A nanobody against a cyanobacterial pentapeptide repeat protein

The surface our nanobody covers lies near the target's C-terminus: a short strand flanked by loops, where phenylalanines and valines sit beside charged side chains. The target is a pentapeptide repeat-containing protein from Cyanophyceae, possibly just one domain of it. All structures here are modeled, and all binding outcomes are predicted from them rather than measured.

The target: MTAEELLKRYAAGERDFSGVDLEGVDLSGADLSGANLSRANLLAADLSGANLSRVNFTYAKLSLAKFIGATLEDANVAETSVVGTSFENANLRGVSGSFGHAHGCFFHNTIGRSGEIFVGPDSIEG

The starting nanobody: QVQLVESGGGPVEAGGSLRLSCAASGRTSSIKNMAWFRQAPGKEREFLSVLNLKDGMRSIADSVKGRFTMSRDPAKITVYLQMNGLKPEDTAVYYCAANSGEDILDLVEPEEYDDWGQGTQVTVSS

The predicted pose of the binder on its target:
């Protein structure tokens, strides 16, 4: 599914995009608040600056995706794959669930579930 | 069994600084995260900061960002809380905590921590 097709359906009121293939798509700045993206393939997608408030990401593939400056307030991130995913400047306040597999993510100036501010991880040799 | 010993508390004037230390001993190889909490009389235990000992990822409560900084001694299992610009409302018992969990979004919750120190009193006079 292309970004244009997704956004056209969303503007028409569609909210159920479970299991869709959005690998590598550019959705930067999009408003997808309240969408169901459970089990979606968002591998290497660009969601920077997007409004993803209350999005259902359960079981989604988010590895290598960019959420730079995105808001995910009250989203559900249970059982997501987040290997190499960037959350720099993202807002995760109120998210439910825990990442199913998290490795090598970028949490710089990221707002956590309770409003805490993440810094790191540090790249220390070894 | 992990033992945590806090030190560095005491009386301080408003605007002053303190550096708290927490030394871990015992079966420290299982520790993944170390955190600072505080509890004022009649209030719930408040998350301040956490540090992952392996990758250096940190988070800090928004309420103390810019004033409190968590760090570690790379040579031993010891973490610090540098507290600057202290205010009377910072008066509390400060606790060190440790866990072996991996759920980064949940590290603000006291229930996620397996081991606790006995606490050190900080009293900020006006």
């Amino acid at each position: 599914m292309t970004a244009e097709e997704l956004l056209k359906r969303y503007a028409a009121g569609e909210r159920d995009f479970s299991g869709v293939d959005l690998e590598g798509v550019d959705l930067s700045g999009a408003d997808l608040s309240g969408a169901n993206l459970s089990r979606a393939n968002l591998l290497a997608a660009d969601l920077s600056g997007a409004n993803l408030s209350r999005v259902n990401f359960t079981y989604a593939k988010l590895s290598l995706a960019k959420f730079i400056g995105a808001t995910l307030e009250d989203a559900n991130v249970a059982e997501t794959s987040v290997v190499g995913t960037s959350f720099e400047n993202a807002n995760l306040r109120g998210v439910s669930g825990s990442f199913g597999h998290a490795h090598g993510c970028f949490f710089h100036n990221t707002i956590g579930r309770s409003g805490e501010i993440f810094v790191g991880p540090d790249s220390i040799e070894g | 069994q992990v033992q945590l010993v806090e030190s560095g508390g005491g009386p301080v004037e408003a605007g002053g600084s303190l550096r708290l230390s927490c030394a871990a001993s015992g079966r420290t190889s299982s520790i993944k995260n170390m955190a600072w909490f505080r509890q004022a009389p009649g209030k719930e235990r408040e998350f301040l900061s956490v540090l992952n000992l392996k990758d250096g990822m940190r988070s800090i409560a928004d309420s103390v960002k810019g004033r409190f900084t968590m760090s570690r001694d790379p040579a031993k299992i010891t973490v610090y809380l540098q507290m600057n610009g202290l205010k009377p409302e910072d008066t509390a018992v400060y606790y060190c905590a440790a866990n072996s969990g991996e759920d980064i979004l949940d590290l603000v919750e006291p229930e996620e921590y397996d081991d606790w120190g006995q606490g050190t009193q900080v009293t900020v006079s006006s």

Numbering runs sequentially along each chain, without an antibody scheme. At the outset, the binder's Arg58 in CDR2 and Ile60 in the framework pair their backbones with the target's Val119 and Ile117. In CDR3, Ile104 and Leu105 meet hydrophobic side chains, and Asp106 forms a salt bridge with the target's Arg113. Each round edits the best design so far, which we call the parent.

We begin in CDR2 with Gly56→Lys, where the glycine only grazes the target's Asp122. The edit is predicted to strengthen binding, and it joins the parent. Lys56 makes a backbone hydrogen bond with Asp122 and rests against the target's Ile124, which the binder's Leu51 and Arg72 now reach too. No salt bridge appears, so the gain may come from seating the target's tail better.

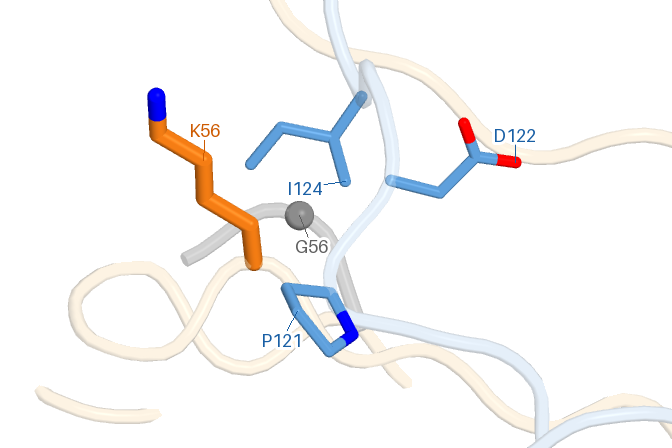
Gly56→Lys near the target's Pro121, Asp122 and Ile124, with the old side chain gray, the new one orange and the target's residues blue. Dashes in these pictures mark polar contacts in a single prediction; some don't hold up in repeat predictions, and the text doesn't count them.

Round two is Lys54→Phe + Arg58→Tyr + Ser59→Met. Lys54 has no stable contact, Arg58 pairs with the target's Val119, and Ser59 lies against its Glu116 and Phe118. The variant is far inferior by the score. The pose shifts: Tyr58 loses the backbone pairing, Met59 keeps only Phe118, and Phe54 just brushes the target's His103. Disrupted strand pairing is a plausible cause, though we cannot single out an edit.

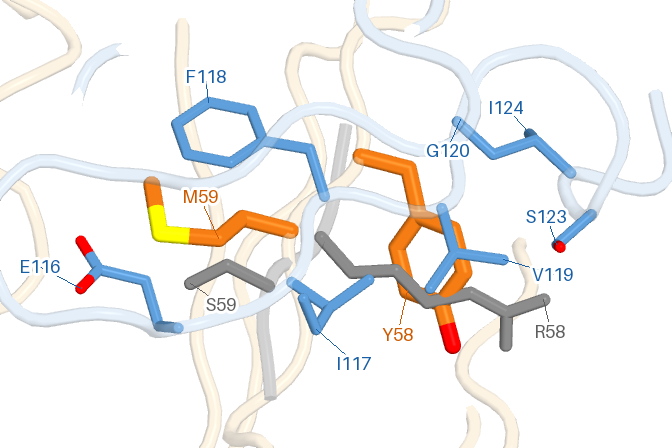
Arg58→Tyr + Ser59→Met beside the target's stretch from Glu116 to Gly120.

Round three is Asp55→Ser + Ser59→Ile + Val108→Tyr. Asp55 skims the target's His103, Gly104 and Pro121, Ser59 meets Glu116 and Phe118, and Val108, in CDR3, meets Ser114 and Glu116. This combination outperforms in silico and becomes the parent. Ser55 grazes only Pro121, Ile59 keeps the serine's partners, and Tyr108 extends to the target's Arg113. The binder's Arg58 adds a backbone bond to Gly120, while Lys56 loses its own to Asp122. Fuller coverage along the strand may explain the gain, which belongs to the edits as a group.

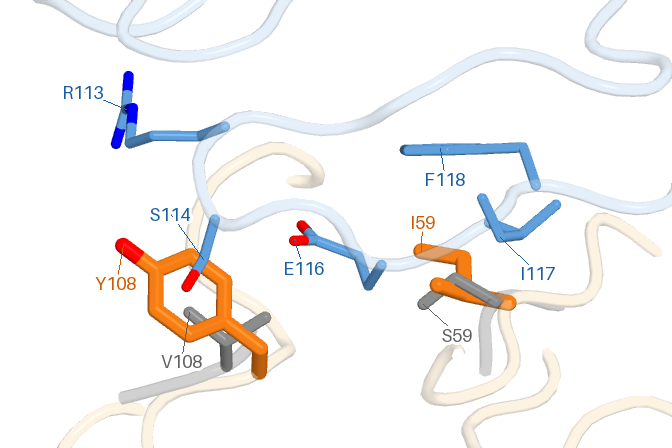
Ser59→Ile + Val108→Tyr with the target's Arg113, Ser114, Glu116 and Phe118.

Round four takes us to CDR1 for Ile31→Leu, at a position with no lasting target contact. The score is essentially unchanged, and the parent stays. The leucine finds no partner either, as we might expect of a conservative swap away from the interface.

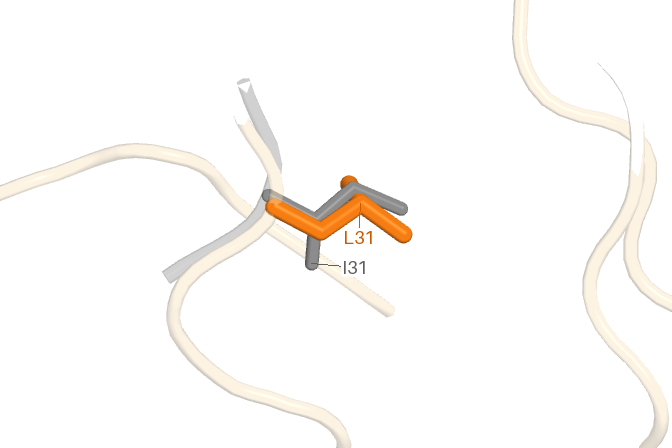
Ile31→Leu, with no target residue close enough to be drawn.

Round five is Ile31→Leu + Ile59→Ser + Tyr108→Val. Ile31 is out of contact, Ile59 touches the target's Glu116 and Phe118, and Tyr108 spans its Arg113, Ser114 and Glu116. These edits are expected to hurt. Ser59 keeps the same neighbors, but Val108 falls short of Arg113, and the binder's Met57 leaves the target's Phe107. Since Leu31 is neutral alone, the cost probably lies in one or both reversions.

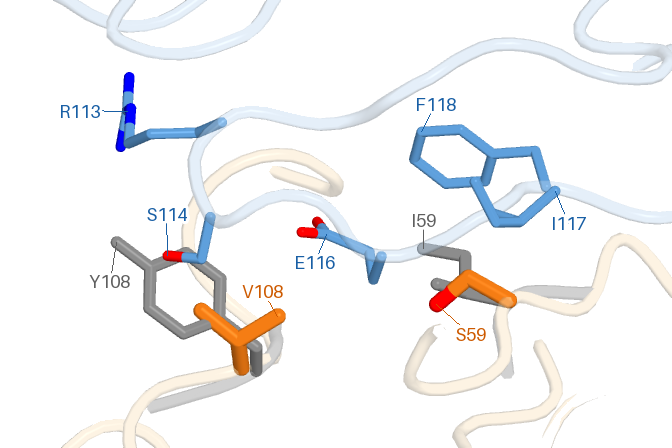
Ile59→Ser + Tyr108→Val beside the target's Arg113, Ser114, Glu116 and Phe118.

Round six makes the single edit Tyr108→Leu, replacing the ring that lies over the target's Arg113, Ser114 and Glu116. It is predicted to weaken binding greatly. The complex cannot be modeled reliably, so we have no new contacts to read. Hydrophobic bulk alone seems a poor match for this polar patch.

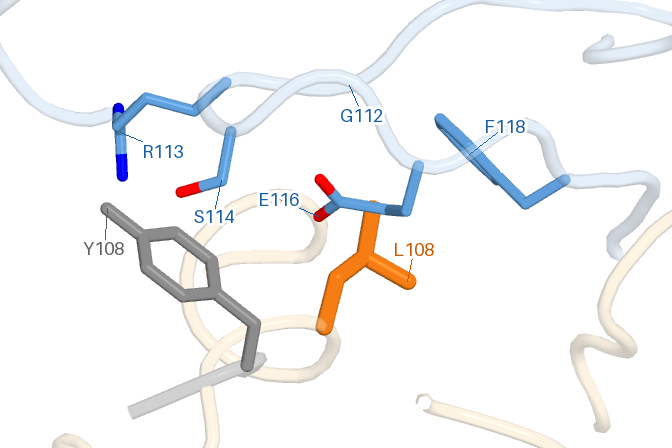
Tyr108→Leu near the target's Arg113, Ser114 and Glu116.

Round seven, Tyr108→Phe, removes only the hydroxyl from the side chain covering that patch. The variant underperforms in silico by a wide margin. Yet Phe108 touches the same target residues, so the contacts do not explain the drop. We can infer that the hydroxyl matters, perhaps because it suits charged, hydrated surroundings, though no specific hydrogen bond shows up.

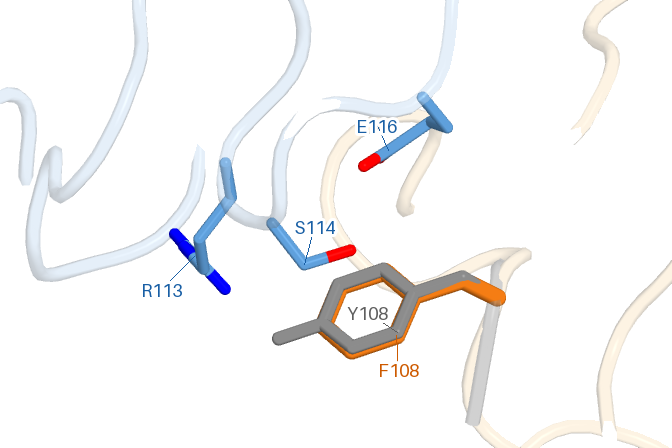
Tyr108→Phe against the target's Arg113, Ser114 and Glu116.

Round eight is Asp103→Glu + Leu105→Ile + Asp106→Ile, all in CDR3. Asp103 hydrogen-bonds to the target's Ser98, Leu105 leans on its Phe99, and Asp106 pairs with its Arg113. The result is far inferior by the score, and no dependable pose emerges. Isoleucine cannot form the salt bridge, which is one possible reason, but either companion edit could contribute.

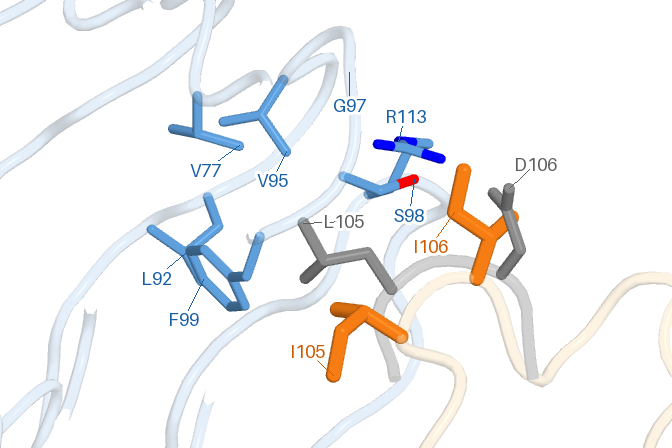
Leu105→Ile + Asp106→Ile laid onto the parent's pose, near the target's Ser98, Phe99 and Arg113.

In round nine we have Ser55→Thr + Leu105→Arg + Tyr108→Phe. Ser55 grazes the target's Pro121, Leu105 contacts Phe99, and Tyr108 covers the polar patch. The set is expected to hurt badly, and the binder's placement becomes uncertain. Arginine brings charge to a hydrophobic spot, but Phe108 is costly enough alone that we cannot judge the other edits.

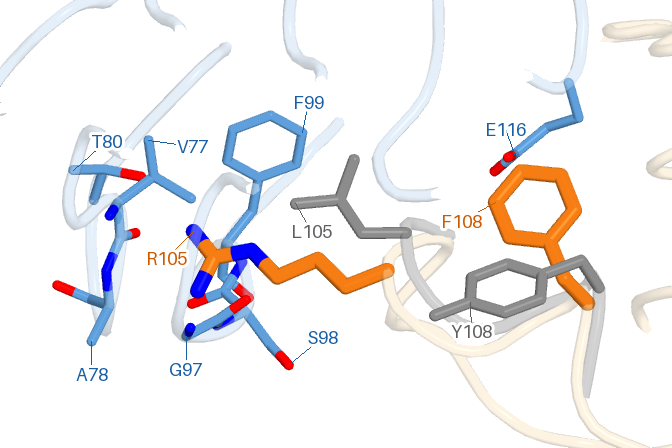
Leu105→Arg + Tyr108→Phe laid onto the parent's pose, with the target's Val77, Ser98, Phe99 and Glu116.

Round ten is Ser55→Met + Ile59→Phe + Asp106→Tyr, replacing residues that meet the target's Pro121, its Glu116 and Phe118, and its Arg113, respectively. Predicted binding weakens sharply. Without a trustworthy pose, we can only suggest that the larger side chains crowd the interface, or that the acid opposite Arg113 is missed.

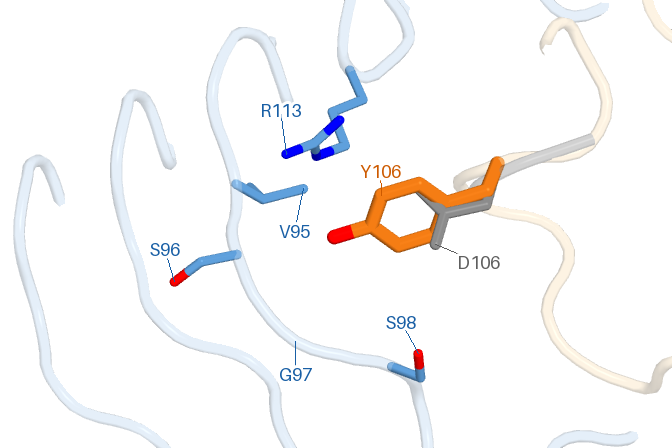
Asp106→Tyr near the target's Val95, Ser98 and Arg113.

Round eleven is Ile104→Trp + Asp106→Gly + Tyr108→Phe. Ile104 sits against the target's Phe99 and Phe107, while Asp106 and Tyr108 both engage its Arg113. The variant underperforms heavily in silico. Trp104 trades Phe99 for the target's Cys105, Gly106 hardly reaches Arg113, and Phe108 keeps the tyrosine's neighbors. The missing salt bridge may add to the known cost of Phe108.

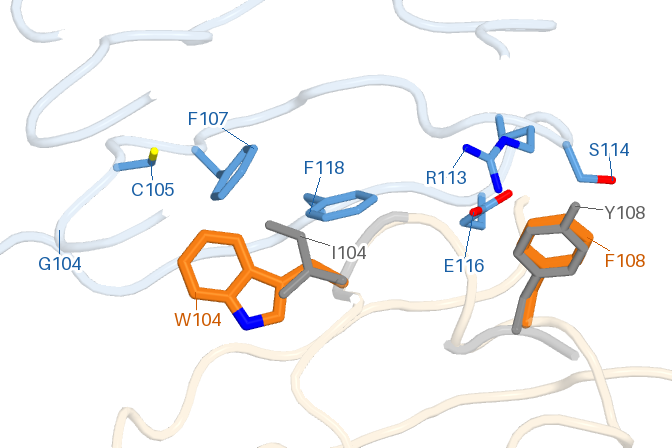
Ile104→Trp + Tyr108→Phe with the target's Cys105, Phe107, Arg113 and Glu116.

Round twelve is Ile59→Gln, at the residue lying against the target's Glu116 and Phe118. It comes out about level by the score, so we keep isoleucine. Glutamine touches the same partners. With an acid and an aromatic ring as neighbors, this position apparently accepts either polar or hydrophobic chemistry.

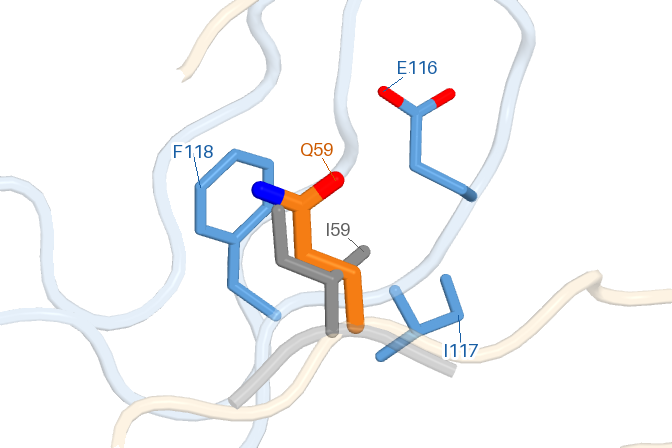
Ile59→Gln beside the target's Glu116, Ile117 and Phe118.

Round thirteen is Arg58→Trp + Leu105→Ser + Tyr108→Phe. Arg58 bonds to the backbone of the target's Val119 and Gly120, Leu105 contacts Phe99, and Tyr108 covers the polar patch. A large loss of binding is predicted, and the model settles on no reliable arrangement. Serine offers Phe99 little surface and tryptophan may disturb the strand pairing, but Phe108 again clouds the reading.

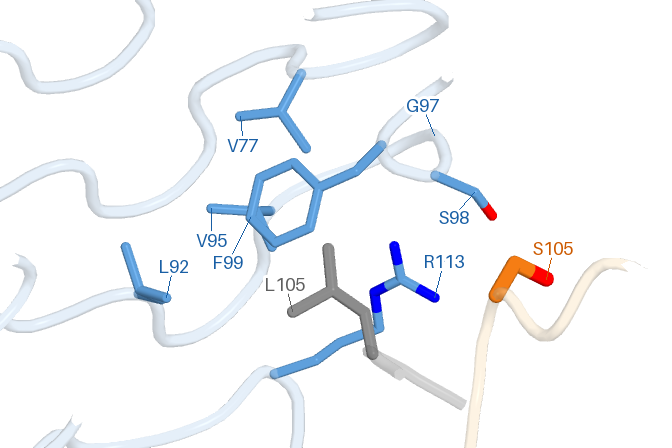
Leu105→Ser laid onto the parent's pose, near the target's Leu92, Val95 and Phe99.

Round fourteen is Arg58→Tyr + Ile104→Val + Leu105→Trp. Arg58 holds the target's Val119 and Gly120, Ile104 touches Phe99 and Phe107, and Leu105 touches Phe99. These edits are expected to hurt severely. Tyr58 keeps Val119 but loses Gly120, Val104 moves to Phe118, and Trp105 spreads over the target's Leu92, Phe99, Phe107 and Phe118. That wider hydrophobic contact may not make up for lost hydrogen bonds and a displaced neighbor.

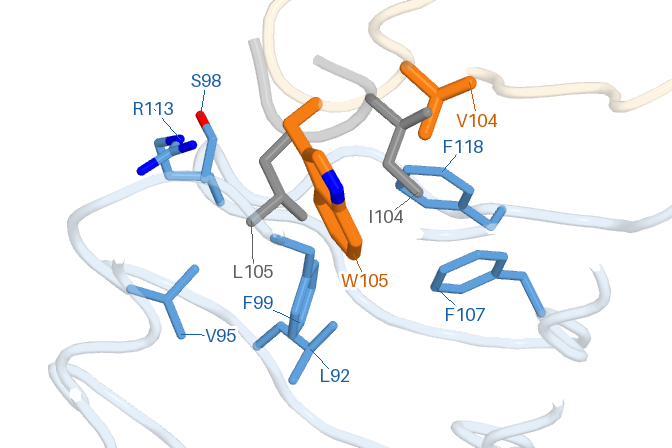
Leu105→Trp + Ile104→Val among the target's Leu92, Phe99, Phe107 and Phe118.

Round fifteen is Ile31→Leu + Asp103→His + Glu109→Leu. Of the old residues, only Asp103 has a steady contact, its hydrogen bond to the target's Ser98. The variant is superior by the score and is carried forward. None of the new side chains holds on to the target, so direct contacts do not explain the gain. Removing acids from CDR3 might ease repulsion from an acidic target or change the loop's shape, but neither edit is tested alone.

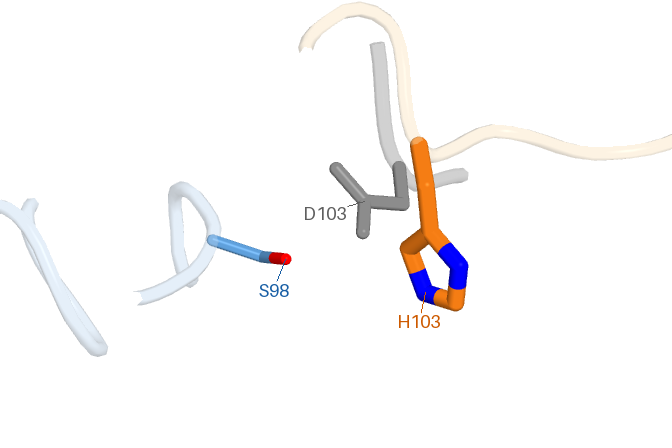
Asp103→His near the target's Ser98.

That design is the best overall, far superior to the start by the score, and its interface is modeled with confidence. It carries Ile31→Leu + Asp55→Ser + Gly56→Lys + Ser59→Ile + Asp103→His + Val108→Tyr + Glu109→Leu.

Its sequence: QVQLVESGGGPVEAGGSLRLSCAASGRTSSLKNMAWFRQAPGKEREFLSVLNLKSKMRIIADSVKGRFTMSRDPAKITVYLQMNGLKPEDTAVYYCAANSGEHILDLYLPEEYDDWGQGTQVTVSS

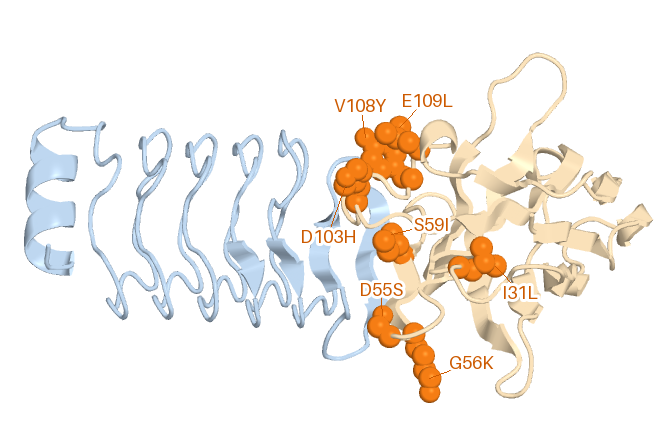
The whole final complex, with the target pale blue, the binder pale orange and the side chains that differ from the start as orange spheres.

So what does this target want? The predictions favor backbone pairing along its strand, from the binder's Arg58 to Val119 and Gly120 and from Ile60 to Ile117. They favor medium-sized hydrophobic side chains, the binder's Met57, Ile104 and Leu105, over the target's phenylalanines. Opposite the target's Arg113 they favor an acid at binder position 106 and, most clearly, tyrosine at 108. Lysine at 56 is expected to help, although its early contacts do not persist. Position 59 takes isoleucine or glutamine, and the acids at 103 and 109 appear dispensable.

The predictions argue against leucine or phenylalanine at binder position 108. They also suggest avoiding aromatics at 58, losing Asp106 or replacing Ile104 and Leu105, though those warnings rest only on combined edits.